Editing a nanobody against a mycobacterial MarR regulator

The target is a MarR family transcriptional regulator from Mycobacterium.

Target sequence: MSTTDAAALRRRSRVAFGQDYQLEVMLLVADAEGVVHQKAVAAELGLSPSNVQTPWDRLVDLGLLTFELRDKGRHKCFKRARSSGWEYARELAGSLWQSHPTYWQAEI

Starting nanobody, the first parent sequence: QVQLVESVGGLVQPGDSLRLSCAASGPTDGILSAAWFRQVPGKEREFVSHIIISGRTKYADSVEGRFTISRDSAKRTVYLQMNTLAPEDTAAYYCAAAPRLPFRASRPEKYDSWGQGTLVTVSS

This is the structural model for those sequences.
């Protein structure tokens, strides 16, 4: 039985952050250039607005997304703050590509 | 760095199918997105398809419904299944990979690693 990479990614997100979609929201925000808004992230990830709401609000509450301006349409636009948290998210996701974990090895 | 090697392409007839593979070697534990591009000499590299680690895929309009991208993380390989090939699909095909989930993943500058390319020719 093959396990999808999506299921593994979301399990990693639950373990690290307590939320299914936190990790992939962080991964996409980490690549943002300039301003970013919540609906663009949801659309790019193929997620519903409700799936992105909690992850988004957490990033704002932590100061990892800071309000920048309101587009003359409907969107609040945010800027990504600098943080080692973005590298941490990439590290968590990157280990999912490994085909054979090494048991009994200390890799530190 | 990550090295990408495409399978041998080929010469096929219109309507045929062909499957390309792209094997990754080296430090592959940071690959979060992969893509296929193609290029006809004298033209800009054209986006074909991409896949990210969550399994979400995107396709260029010209290939949607005919081509399928997939990945096998255990084999460190990305595939492009090309069905219903037509002469306009003739090109050098390149696989690409990045350690990020890129916005605007159809842009070639979003990818860090590239294969050397493999020629697919569809003749009449």
């Amino acid at each position: 039985m093959s396990t999808t990479d999506a299921a593994a990614l979301r399990r990693r997100s639950r373990v690290a952050f307590g939320q299914d979609y936190q990790l992939e929201v962080m991964l996409l925000v980490a690549d943002a250039e300039g301003v970013v808004h919540q609906k663009a992230v949801a659309a790019e990830l193929g997620l519903s607005p409700s799936n992105v709401q909690t992850p988004w609000d957490r990033l704002v509450d932590l100061g990892l997304l800071t309000f920048e301006l309101r587009d003359k349409g409907r969107h609040k636009c945010f800027k990504r703050a600098r943080s080692s948290g973005w590298e941490y998210a990439r590290e968590l996701a990157g280990s999912l590509w490994q085909s054979h974990p090494t048991y009994w090895q200390a890799e530190i | 760095q990550v090295q990408l090697v495409e399978s041998v392409g080929g010469l096929v007839q219109p309507g045929d199918s062909l499957r390309l593979s792209c094997a990754a070697s080296g430090p592959t534990d940071g690959i979060l997105s992969a893509a296929w591009f193609r290029q006809v000499p004298g033209k800009e590299r054209e986006f074909v398809s991409h896949i990210i680690i969550s399994g979400r895929t995107k396709y260029a309009d010209s290939v949607e419904g005919r081509f399928t991208i997939s990945r096998d993380s255990a084999k460190r390989t990305v595939y492009l299944q090309m069905n219903t090939l037509a002469p306009e699909d003739t090109a050098a095909y390149y696989c690409a990979a990045a350690p990020r989930l890129p916005f605007r993943a159809s842009r070639p500058e979003k990818y860090d690693s590239w294969g050397q390319g493999t020629l697919v020719t569809v003749s009449s």

All structures and outcomes here are model predictions, and none has been tested by experiment.

What do T28N in the binder's CDR1 and I53M and S54I in its CDR2 do? T28 rests against target W97, I53 against target L9 and L96, and S54 only grazes the target.

Result: The modelled interface deteriorates, and the parent sequence stays. M53 adds target A93, and I54 presses against target A6, L9 and E24, but N28 merely brushes W97. Weaker contact with that tryptophan may outweigh the new packing.

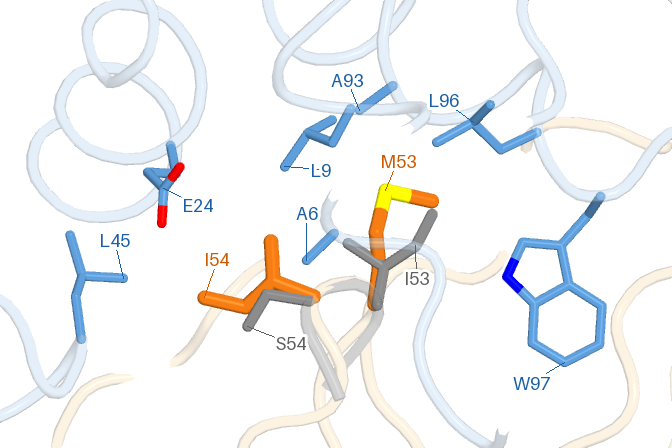
I53M and S54I near target A6, L9, E24 and L96, with old side chains gray, new ones orange and target residues blue. Dashes in these pictures mark polar contacts in a single prediction; the discussion ignores those that don't recur across predictions.

What about smaller side chains, through I31T, I53V and S54G? In CDR1, I31 lies against target W97, while I53 meets target L9 and L96 and S54 makes only glancing contact.

Result: This mutant is predicted to be severely damaging, with no reliable binding position. Lost hydrophobic contact is a plausible cause, and glycine may also loosen CDR2.

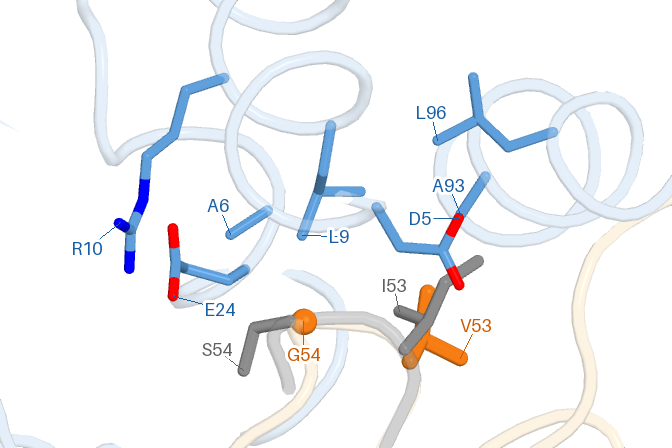
I53V and S54G overlaid on the parent pose, near target L9, A93 and L96.

How do A98V and S106E in CDR3 fare? Neither original residue touches the target consistently.

Result: The modelled interface improves, and both edits enter the parent sequence. The new residues make no lasting contact either, so the contacts do not explain the gain.

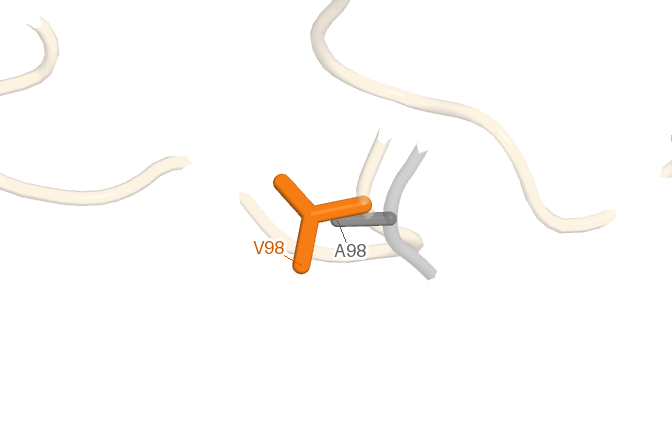
A98V, with no target residue close enough to draw.

What happens with R56H in CDR2? The arginine hydrogen-bonds to the backbone of target A43 and E44 and lies against target L45 and G46.

Result: The edit is predicted to be advantageous and is carried forward. Histidine gives up the hydrogen bonds but keeps the packing, while binder I52 gains contact with target L45, and binder F103 with target V41. The compact ring may let neighboring side chains settle closer to this helix end.

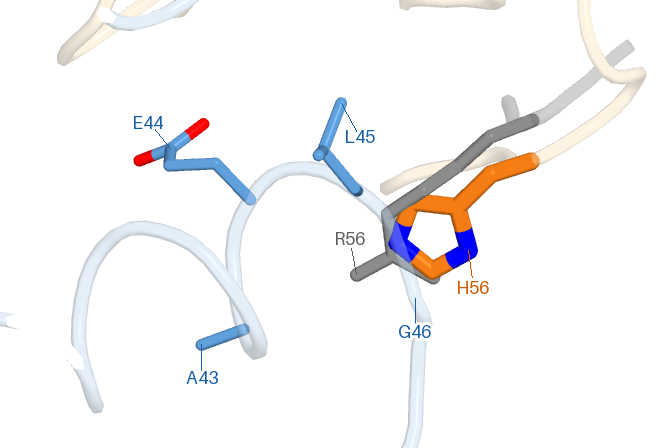
R56H beside target A43, E44, L45 and G46.

What if H56T is paired with F103D in CDR3? H56 touches target L45 and G46, and F103 sits in a largely nonpolar pocket of target L28, A32, V36, A40, V41 and E44.

Result: The modelled interface deteriorates sharply, and the nanobody cannot be placed with confidence. Aspartate probably suits neither the greasy pocket nor the nearby target acids D31 and E44, though H56T may contribute.

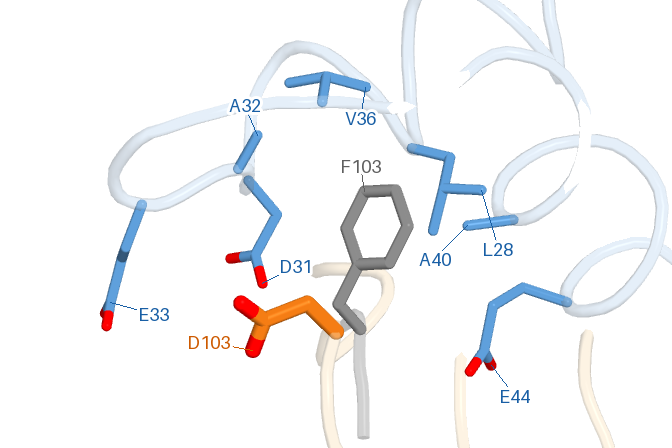
F103D overlaid on the parent pose, among target L28, D31, V36 and E44.

What comes of L101V, R104N and Y111W, all in CDR3? L101 contacts target E24, L27 and L28, R104 skims target E44, and Y111 has no regular partner on the target.

Result: Together they are predicted to be advantageous, and all join the parent sequence. V101 keeps target L27 and L28, while N104 and W111 make no sustained contact. Elsewhere, binder A24 meets target W97, the backbone of binder T28 hydrogen-bonds to target S95, and binder I31 pairs backbone to backbone with target L96. The nanobody may be seated better, but no single edit can take the credit.

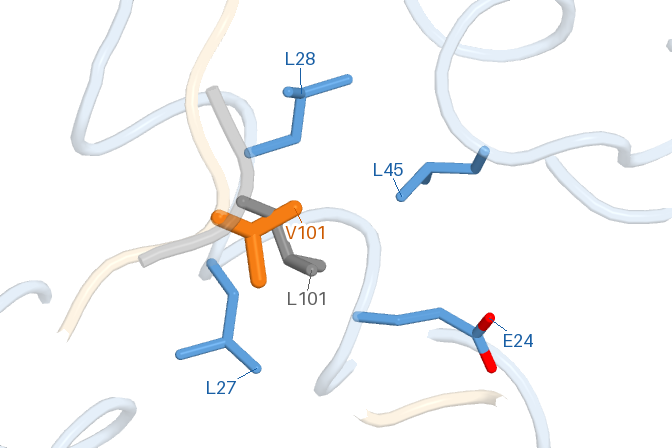
L101V beside target E24, L27, L28 and L45.

How does the binder respond to A34L in CDR1 with I53M? A34 just reaches target L96, and I53 now nestles against target L9, A93 and S95.

Result: The pair is predicted to be highly damaging, leaving no convincing complex. Leucine may crowd a spot sized for alanine, and flexible methionine may fit less snugly than isoleucine.

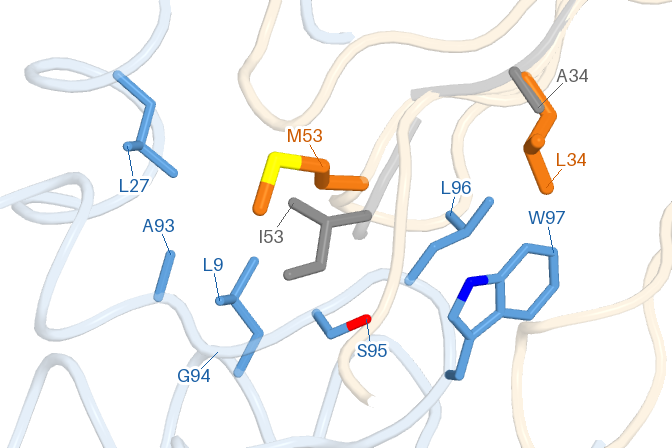
I53M and A34L overlaid on the parent pose, near target L9, A93 and L96.

What about T28Q with K58N in CDR2? T28 engages target S95 and W97, and K58 forms a salt bridge with target E44.

Result: The modelled interface deteriorates greatly, and no dependable pose emerges. Short, neutral asparagine cannot replace the salt bridge, and glutamine may fit poorly beside W97. Either could be responsible.

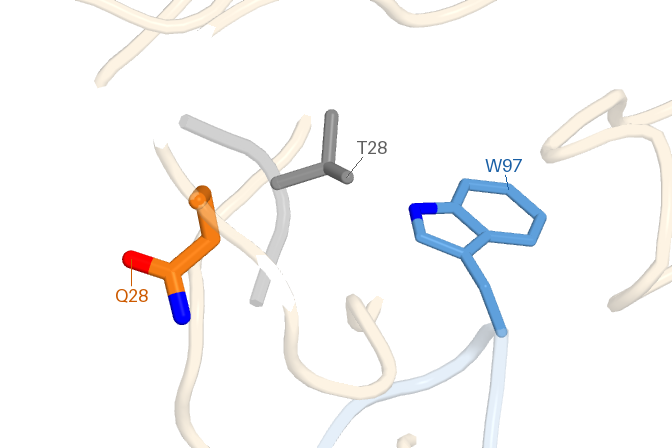
T28Q overlaid on the parent pose, beside target W97.

What if H56R and V101L restore two starting residues? H56 rests on target L45 and G46, and V101 on target L27 and L28.

Result: The reversal is predicted to be strongly damaging. Both positions keep those partners, and R56 hydrogen-bonds to the backbone of target A43, yet binder A24 loses target W97 and binder T28 loses its bond to target S95. Longer side chains here may disturb the seating of the other side of the interface.

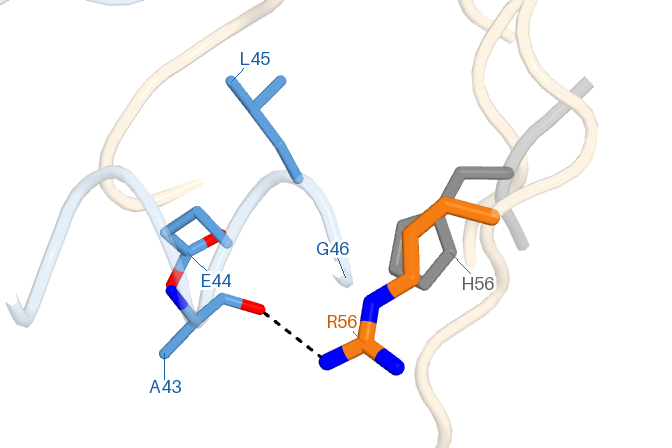
H56R beside target A43, E44, L45 and G46.

How do I53V and F103W do together? I53 touches target L9, A93 and S95, while F103 fills its pocket and hydrogen-bonds through its backbone to target D31.

Result: The modelled interface deteriorates badly, with the binder's position left uncertain. Tryptophan may be too bulky for the pocket, and valine may be too short at position 53.

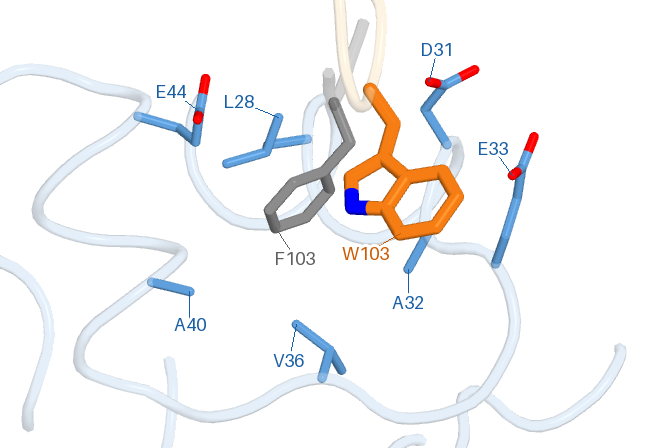
F103W overlaid on the parent pose, among target L28, A32, V36 and A40.

What follows from D29N in CDR1 with F103I and R107T in CDR3? D29 brushes target S95, Q98 and T102, F103 occupies the pocket, and R107 forms a salt bridge with target E33.

Result: This mutant is predicted to be very damaging. I103 keeps target L28, A32 and the backbone bond to D31, but misses the rest of the pocket, and neither N29 nor T107 holds a contact. An underfilled pocket and a lost charge pair probably both matter.

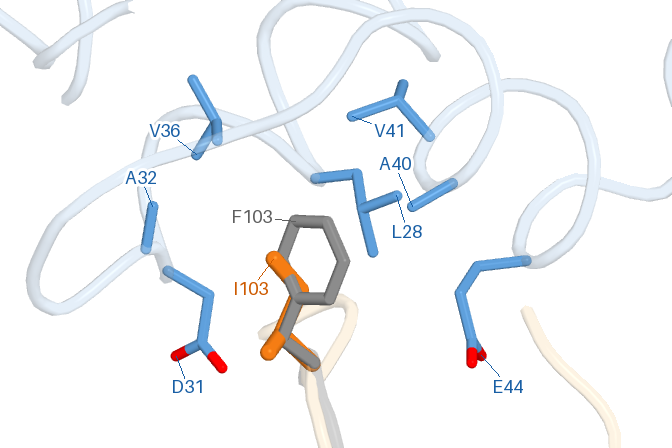
F103I among target L28, A32, V36, A40 and V41.

What does K110N do alone? This CDR3 lysine forms salt bridges with target D31 and E33.

Result: The modelled interface deteriorates steeply, and no trustworthy binding position remains. Since nothing else changes, the lysine's charge and reach appear central to holding this acidic patch.

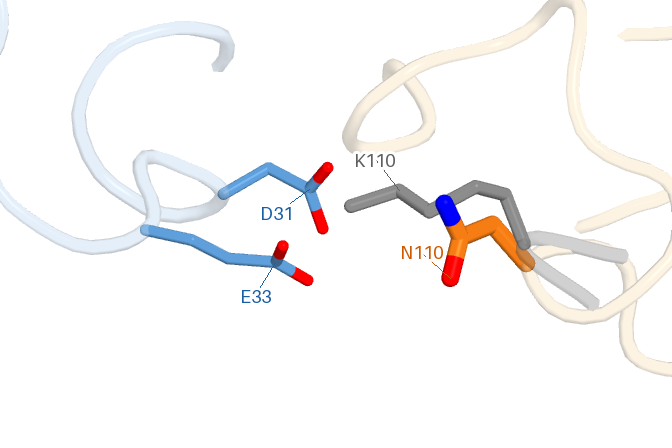
K110N overlaid on the parent pose, beside target D31 and E33.

What about K58N, V101F and F103I? K58 pairs with target E44, V101 touches target L27 and L28, and F103 sits in the pocket.

Result: The combination is predicted to be severely damaging, and its pose is too uncertain to interpret. Removing a salt bridge while reshaping the hydrophobic tip of CDR3 is a likely explanation.

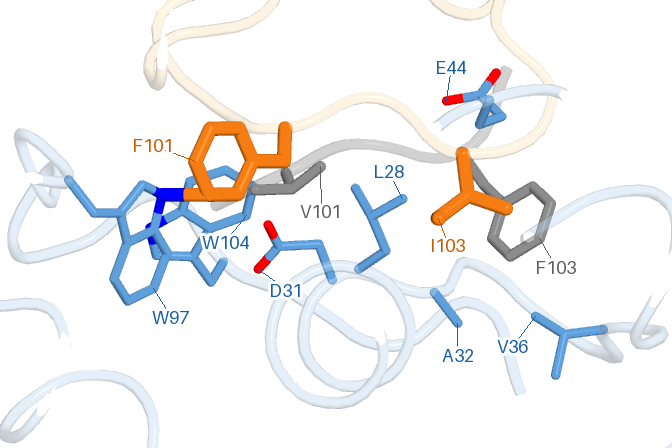
F103I and V101F, with target residues including L28, D31, V36 and W97.

How do D29G and V101F fare? D29 lightly touches target S95, Q98 and T102, and V101 leans on target L27 and L28.

Result: The modelled interface deteriorates. G29 only grazes the target, while F101 adds target E24 and L45, and binder R71 gains target W97. However, binder A24 leaves W97, and the backbone bonds from binder T28 and I31 disappear. The larger ring may gain local contact at the expense of CDR1's fit, although the glycine could also unsettle that loop.

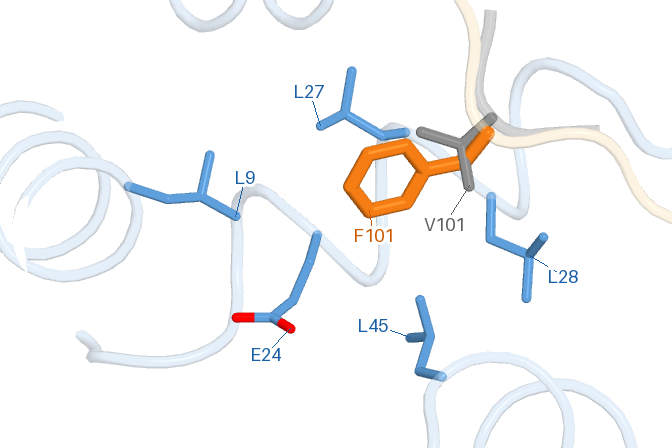
V101F near target E24, L27, L28 and L45.

What is the effect of R107I alone? The arginine pairs with target E33.

Result: It is predicted to be highly damaging. I107 finds no stable partner, the nanobody shifts, and binder A24 loses its packing as T28 and I31 lose their backbone bonds. The salt bridge seems to help orient the whole binder.

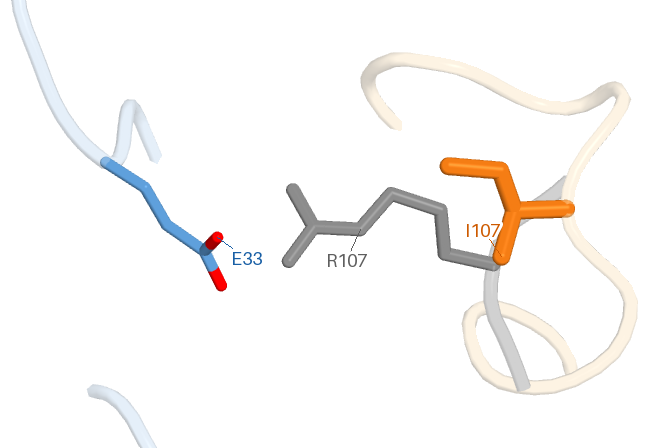
R107I beside target E33.

What does F103Y, which adds a hydroxyl, do? The phenylalanine spans the target pocket from L28 to E44, with its backbone bonded to target D31.

Result: The modelled interface deteriorates markedly. Tyrosine keeps target L28, A32, V36 and A40 but loses V41, E44 and the D31 bond. The binder moves, again giving up the A24 packing and CDR1 backbone bonds. The pocket probably has no comfortable place for a polar tip.

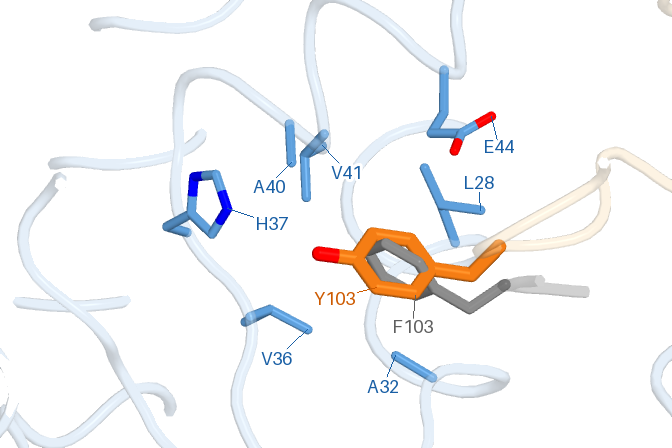
F103Y among target L28, A32, V36, H37 and A40.

The best design carries R56H, A98V, L101V, R104N, S106E and Y111W. Its modelled interface is confidently predicted and greatly improved over the start.

Final sequence: QVQLVESVGGLVQPGDSLRLSCAASGPTDGILSAAWFRQVPGKEREFVSHIIISGHTKYADSVEGRFTISRDSAKRTVYLQMNTLAPEDTAAYYCAAVPRVPFNAERPEKWDSWGQGTLVTVSS

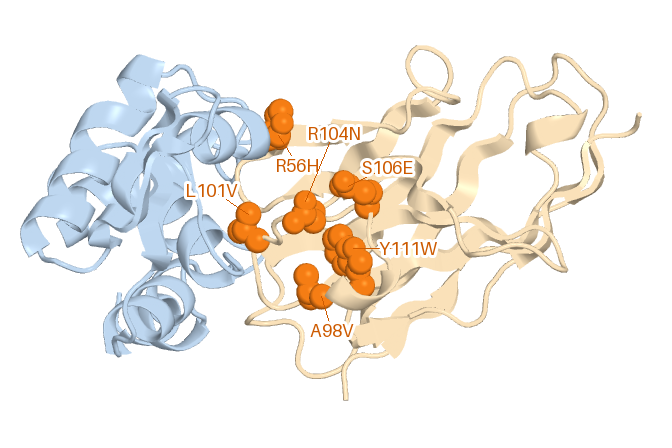
The whole final complex, with the target pale blue, the binder pale orange and side chains that differ from the start as orange spheres.

Against this target, the predictions favor a hydrophobic anchor surrounded by positive charge. Binder position 103 needs phenylalanine for the pocket around target L28, A32, V36 and A40. Long basic side chains meet the target's acids: K110 pairs with D31 and E33, R107 with E33, R100 with D31, K58 with E44 and R71 with D5. Single edits give the clearest support for F103, R107 and K110.

The predictions also favor a close fit along target S95 to W97, supplied by CDR1 backbone hydrogen bonds and by binder A24, T28, S73, R76 and V78 around the tryptophan. Histidine is preferred to arginine at binder position 56, while isoleucine at 53 and compact valine at 101 are supported only by combined edits. Avoid neutralizing the basic residues, changing the size or polarity of the phenylalanine anchor, or adding bulk that gains local contact while loosening the hold around target W97.